The target was a DUF1871 domain-containing protein from Pseudonocardia, and the sequence used may represent just one domain of it. The site consisted largely of loops, bordered by helical residues, and offered a mixture of nonpolar side chains, acidic groups and exposed backbone. The binder was a miniprotein of 64 residues. Every structure and binding outcome described here was predicted by computation, and none was measured.

Target sequence: MAEHRGGDTTSARATAIRALLNEWDFIGVVPHGVRDEYDCLILELGEHLDRGAGADEVQAYLSAELVTHFGLSGGRTPAGDEFVVGLLALGT

Starting binder sequence: SPPRRGRSVRGRLERTTERLARRGLSPEEAYREIVAEIPPDPTFEAYVLSVVRSVFARMEAAAQ

The predicted pose of the binder on its target:
């Protein structure tokens, strides 16, 4: 049975997730020409969509990743909240 | 396999910070030296500061 959590970062959904992440750009690298800094998040975000995760679960995952992966406070921001709305719309 | 952390922006900042720390710079001095090399950008500068602080904390814990 094929696992959906493979390393496919080239699908239409993965491309949409990458675009949303780059729009959010919570560490500010996109103006410096970097568009793949958030690619490490694409697979797990796709898995959240696959299992129908709600906003609270996605927010908890992002908070944890912001702290552990990116060394930030992990607190919510309006831009991060907009990202979650956009992400969940991909799952509809 | 792990993400592209070694070639990522974060990975490059970590390595640069480690070099500056080994030269004896404080976290504040390392931060200033790194941001002097880039155009002003408050979001990215805040991220640089968070990485610098994280690296120094890790290196201090390892030296205990």
């Amino acid at each position: 049975m094929a696992e959906h959590r493979g390393g496919d970062t080239t699908s239409a959904r993965a491309t949409a997730i990458r675009a949303l992440l780059n729009e959010w750009d919570f560490i500010g690298v996109v103006p410096h020409g970097v568009r793949d800094e958030y690619d490490c998040l694409i697979l797990e975000l796709g898995e959240h969509l696959d299992r129908g995760a709600g906003a609270d679960e996605v927010q908890a995952y992002l908070s944890a990743e912001l702290v552990t992966h990116f060394g930030l406070s992990g607190g919510r921001t309006p831009a991060g909240d907009e990202f979650v709305v956009g992400l969940l719309a991909l799952g509809t | 396999s792990p993400p592209r952390r070694g070639r990522s922006v974060r990975g490059r900042l970590e390595r640069t910070t480690e070099r500056l720390a080994r030269r004896g710079l404080s976290p504040e001095e390392a931060y200033r030296e790194i941001v002097a090399e880039i155009p002003p950008d408050p979001t990215f500068e805040a991220y640089v500061l968070s990485v610098v602080r994280s690296v120094f904390a890790r290196m201090e814990a390892a030296a205990q």

The first step made two replacements in the binder, S8T in a loop near the N-terminus and T43K in helix 3. In a word, the predicted result was better. The starting design could not be placed on the target with any confidence, but the variant could. T8 only grazed target E37, whereas K43 formed a hydrogen bond to the backbone of target D25 and lay against F26 and G28. Lysine suits such a loop, since its hydrocarbon stem can rest on a surface while its amino group reaches a carbonyl oxygen. Neither replacement could be credited alone, and both were carried forward.

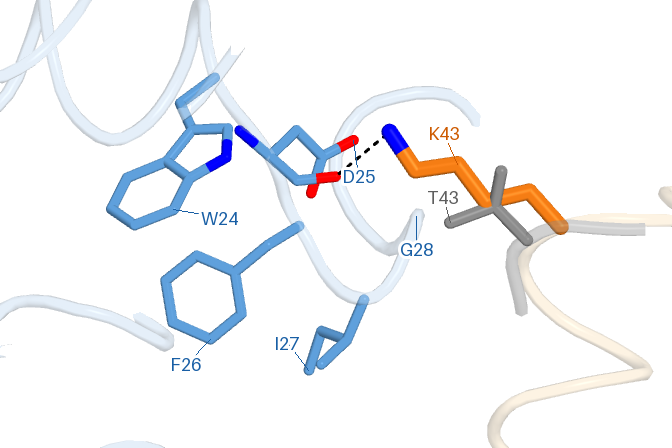
T43K beside target W24, D25, F26, I27 and G28, with the old side chain in gray, the new one in orange and the target's residues in blue. Here and below, any dashes link polar atoms that lie close in one sampled model; the discussion ignores those that don't recur across predictions.

The next step was K43W. The modelled interaction lost a great deal of strength against the best design so far. Where lysine had bonded to target D25 and covered F26 and G28, tryptophan left the binder without a reliable placement. A broad, rigid ring probably could not follow the path of a slender chain or supply its charged tip. K43 was retained.

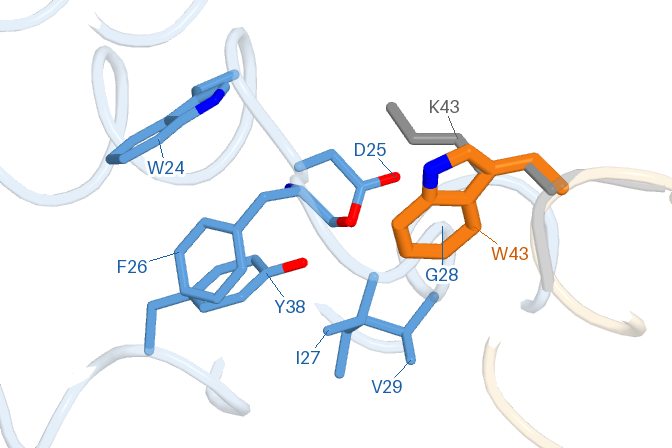
K43W, with the variant laid onto the earlier design's pose, near target W24 to V29 and Y38.

S50Q lay farther along helix 3, and by the model's reckoning it made a stronger binder. Serine had only brushed target L72, while glutamine extended toward F70 and G71 as well. These contacts remained faint and did not fully explain the gain, although a longer polar side chain may have been better able to reach this loop. The variant became the best design so far.

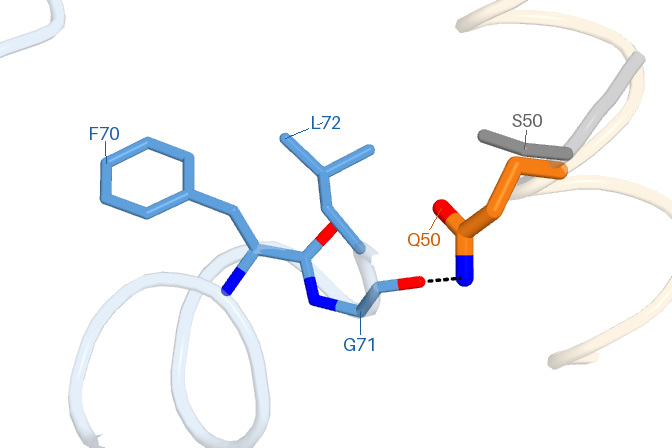
S50Q beside target F70, G71 and L72.

With T8R and K43F made together, the binder was expected to bind less strongly. R8 formed a salt bridge with target D36 and, through its backbone, a hydrogen bond to E37. Nearby, binder R5 and R7 made backbone-to-backbone bonds with target C40 and E37, respectively, and R7 also rested on C40. In helix 3, F43 kept the lysine's contact with target F26, I27 and G28 but could not bond to D25, and binder F44 lost its contact with G28. The missing polar tip was a plausible cause, though the change at position 8 may also have contributed. Both replacements were dropped.

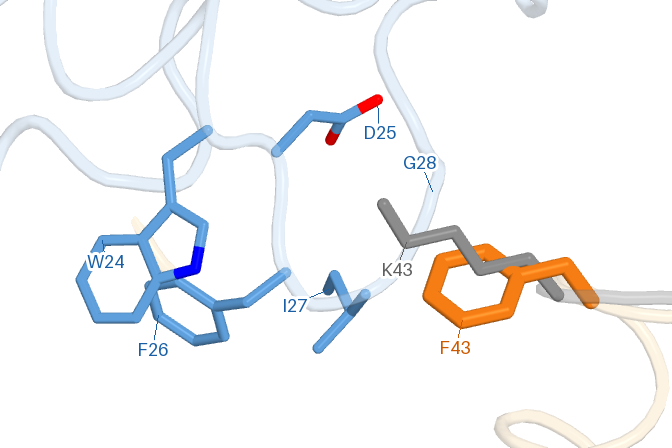
K43F beside target W24, D25, F26, I27 and G28.

After Q50R, the predicted grip on the target was about as tight as before. Arginine replaced the glutamine's glancing contacts with a hydrogen bond to the backbone of target G71 and close contact with L72. Meanwhile binder R10 gained contact with target H69 but lost its bond to the F70 backbone, and binder K43 drew away from target I27. The gains and losses appeared to cancel, and Q50 stayed.

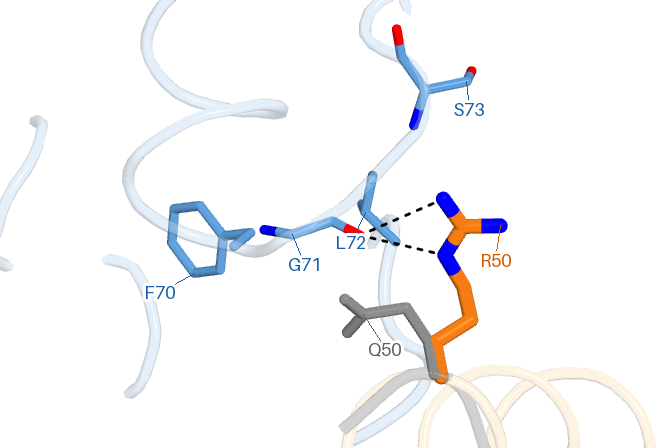
Q50R beside target F70, G71, L72 and S73.

The computed verdict on T8A was, in a word, worse. Threonine had scarcely met target E37, whereas the backbone of A8 formed a hydrogen bond to it, and binder R5 and R7 gained the same contacts with target C40 and E37 seen with T8R. The contacts therefore did not explain the decline. The branched threonine may have favored a useful shape of the binder's loop that neither alanine nor arginine preserved. T8 was kept.

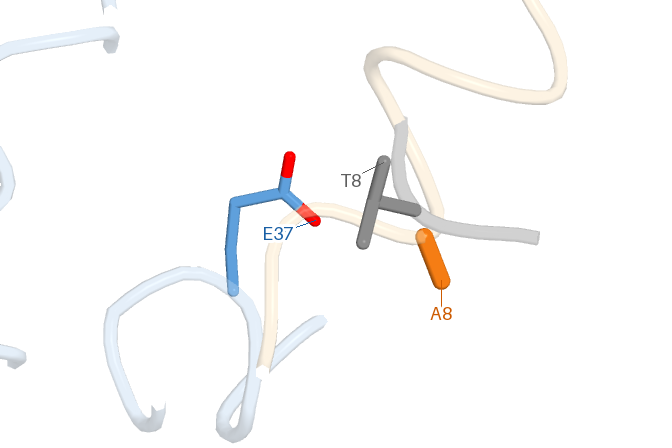
T8A beside target E37.

With S54Q, a turn of helix 3 beyond Q50, the predicted interaction gained strength over the best design so far. Serine had made no lasting contact with the target. Glutamine reached target G71, lay against it and formed a hydrogen bond to its backbone. Glycine has no side chain to shield its main chain, so an amide on a sufficiently long arm was a natural partner. The replacement was carried forward.

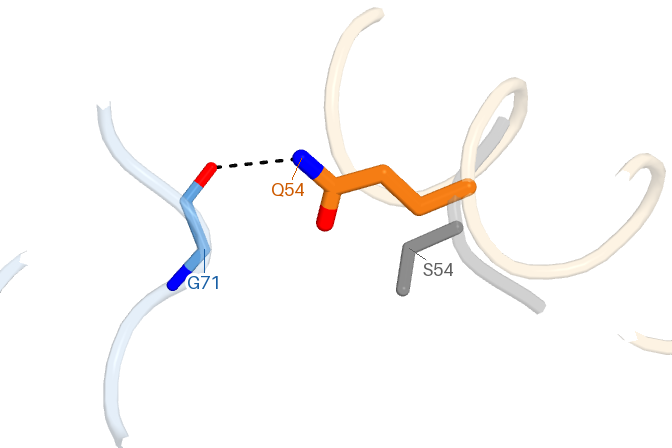
S54Q beside target G71.

D41N, in the loop leading into helix 3, gave a stronger binder in the model. Aspartate had rested on target H32 and formed a hydrogen bond with it. Asparagine preserved that arrangement and added a bond to the backbone of target G28. The two side chains are nearly the same shape, but the amide can donate a hydrogen bond, which the carboxylate cannot. This probably accounted for the gain, perhaps helped by the removal of a negative charge near an acidic target. N41 joined the best design so far.

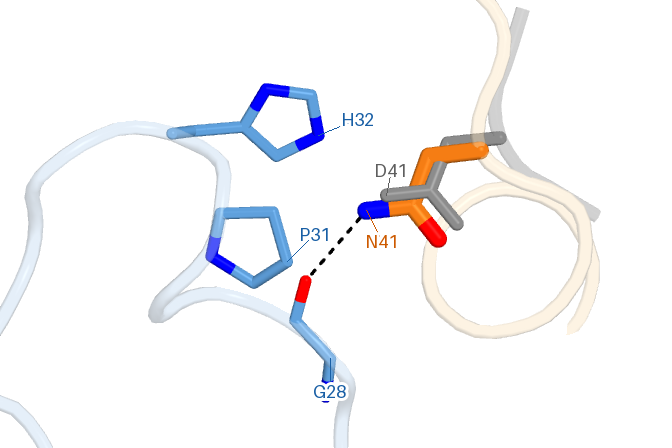
D41N beside target G28, P31 and H32.

Edited at the same position by N41T, the binder was expected to hold the target less strongly. Threonine touched target P31, but the asparagine's bonds to G28 and H32 were gone, as was its contact with the histidine's surface. Although polar, the short, branched side chain apparently could not span these partners. N41 remained.

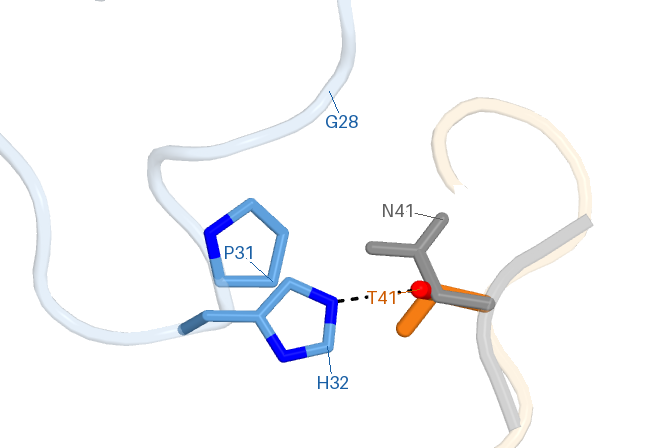
N41T beside target G28, P31 and H32.

The following step combined R5Q, in the N-terminal loop, with Q54M, and the modelled grip was looser than before. R5 had lain against target H69, and Q54 had bonded to and rested on target G71. Neither new side chain kept a persistent contact. Binder R10 also shifted its hydrogen bond from the backbone of target F70 to that of H69. Methionine has roughly the reach of glutamine without its amide, which offered one explanation, but its effect could not be separated from that of R5Q. Neither was adopted.

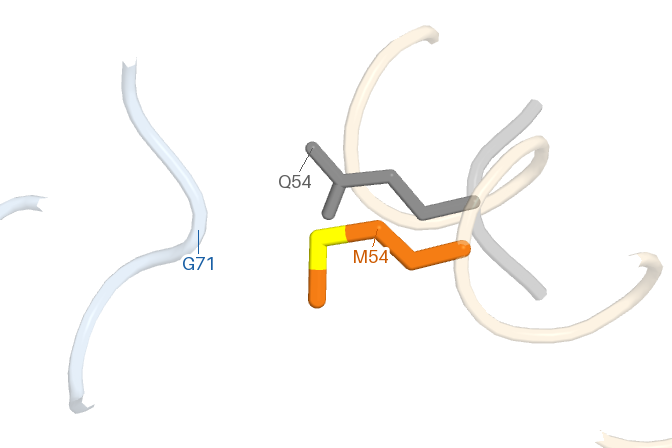
Q54M beside target G71.

For V55A, in helix 3, the prediction came down to one word: worse. Neither valine nor alanine made regular contact with the target, so the interface gave no direct explanation. The smaller side chain may have weakened the packing within the binder that supported this helix. V55 was retained.

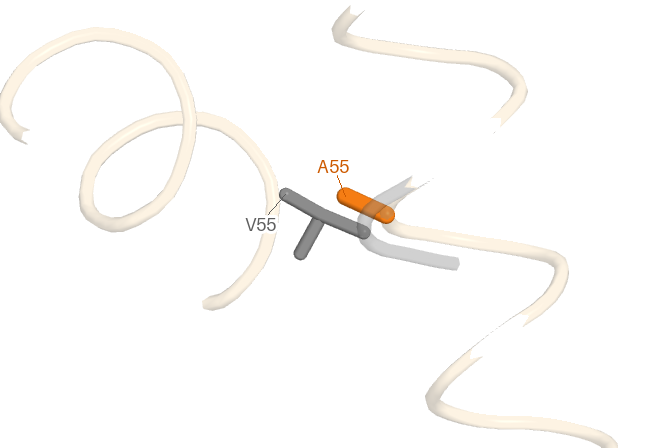
V55A, with no target residue close enough to be drawn.

The E60R variant, altered near the end of helix 3, roughly kept the predicted strength of the best design so far. Neither glutamate nor arginine engaged the target, and reversing a charge away from the site seemed to matter little. E60 was left in place.

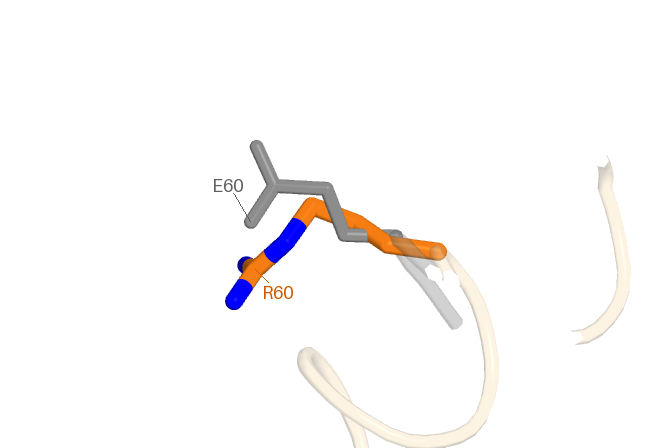
E60R, with no target residue close enough to be drawn.

R15L, in helix 1, was reckoned by the model to make a stronger binder. Leucine was no more in sustained contact with the target than arginine had been, so the contacts left the gain unexplained. It may have steadied the binder's own fold near V9 and R10, which did face the target. The variant became the best design so far.

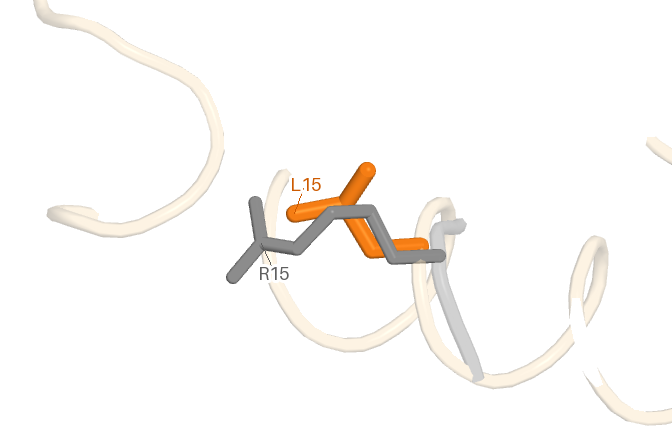
R15L, with no target residue close enough to be drawn.

Given both Y47F and Q54S in helix 3, the binder was expected to bind far less strongly. F47 still lay against target I27 and L72, but lacked the hydroxyl through which tyrosine had bonded to the backbone of F70. S54 lost the glutamine's bond to target G71, although binder Q50 now rested on that residue. Either loss could have been responsible, and the pair was discarded.

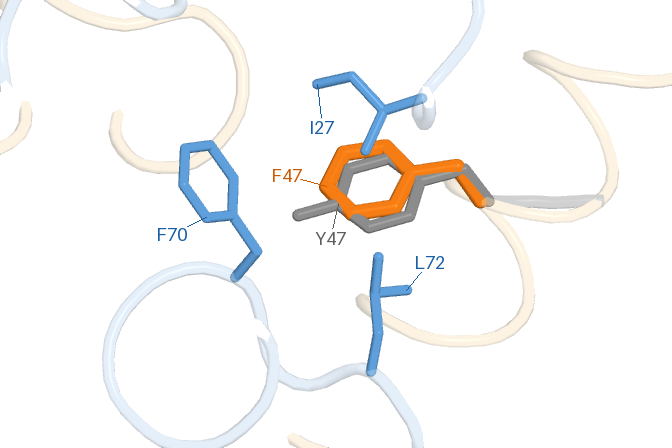
Y47F beside target I27, F70 and L72.

With Q54S alone, the computed grip was far looser than that of the best design so far. The bond to the backbone of target G71 again disappeared, presumably because serine was too short to reach it. This replacement was thus enough to cause a large decline, which left the separate cost of Y47F unknown. Q54 was kept.

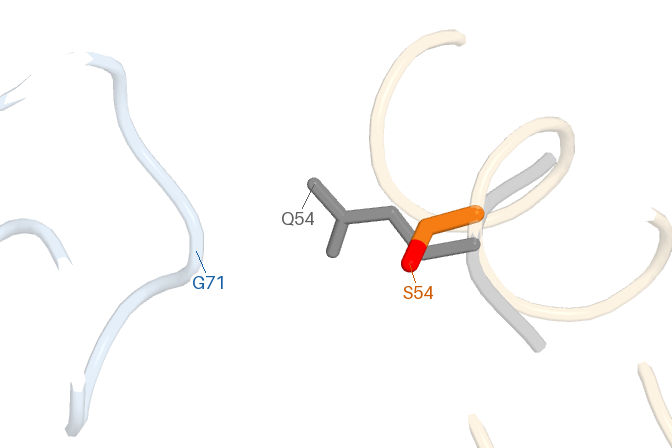
Q54S beside target G71.

V9P, at the start of helix 1, was predicted to be, in short, much worse. Valine had nestled against target V29, V34 and E37 while its backbone formed a hydrogen bond to E37. With proline, no dependable arrangement of the complex was found. Proline has no backbone NH to donate and restricts the shape of the chain, so it probably disturbed the bond and the nonpolar fit together. V9 stayed.

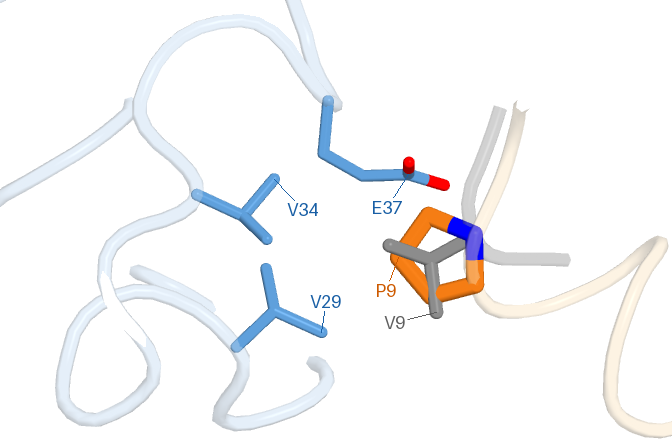
V9P beside target V29, V34 and E37.

The best design overall carried S8T, R15L, D41N, T43K, S50Q and S54Q. It was predicted to bind far better than the starting design, and its interface was modelled with confidence.

Final binder sequence: SPPRRGRTVRGRLELTTERLARRGLSPEEAYREIVAEIPPNPKFEAYVLQVVRQVFARMEAAAQ

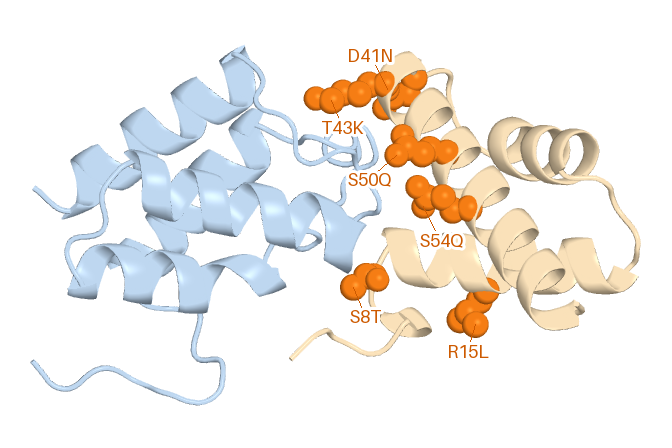
The whole final complex, with the target in pale blue, the binder in pale orange and the side chains that differ from the start as orange spheres.

Taken together, the predictions favored a binder that covered the target's nonpolar patches and offered hydrogen bonds to the exposed backbone of its loops. Along the target's stretch from W24 to H32, they favored a slender, positively charged side chain at binder position 43, where lysine reached the backbone of W24 and D25, and a short amide at 41, where asparagine bridged G28 and H32. Binder F44 lay against target G28, V29 and H32, and binder P39 against H32, though neither was varied. Binder Y47 covered target I27 and L72 with its ring and bonded to the F70 backbone, but the value of its hydroxyl was not isolated.

At target G71, the predictions favored long polar side chains: glutamine at binder position 54, and glutamine or, about equally, arginine at 50. At the start of helix 1, binder V9 supplied a compact nonpolar side chain for target V29 and V34 and a backbone bond to E37, while binder R10 linked target E37 and F70. Threonine at 8, leucine at 15 and valine at 55 were preferred despite little or no contact with the target. The choices to avoid, by the same predictions, were proline at 9, tryptophan and possibly other aromatic rings at 43, threonine at 41, alanine at 8 or 55, and a side chain as short as serine at 50 or, especially, at 54.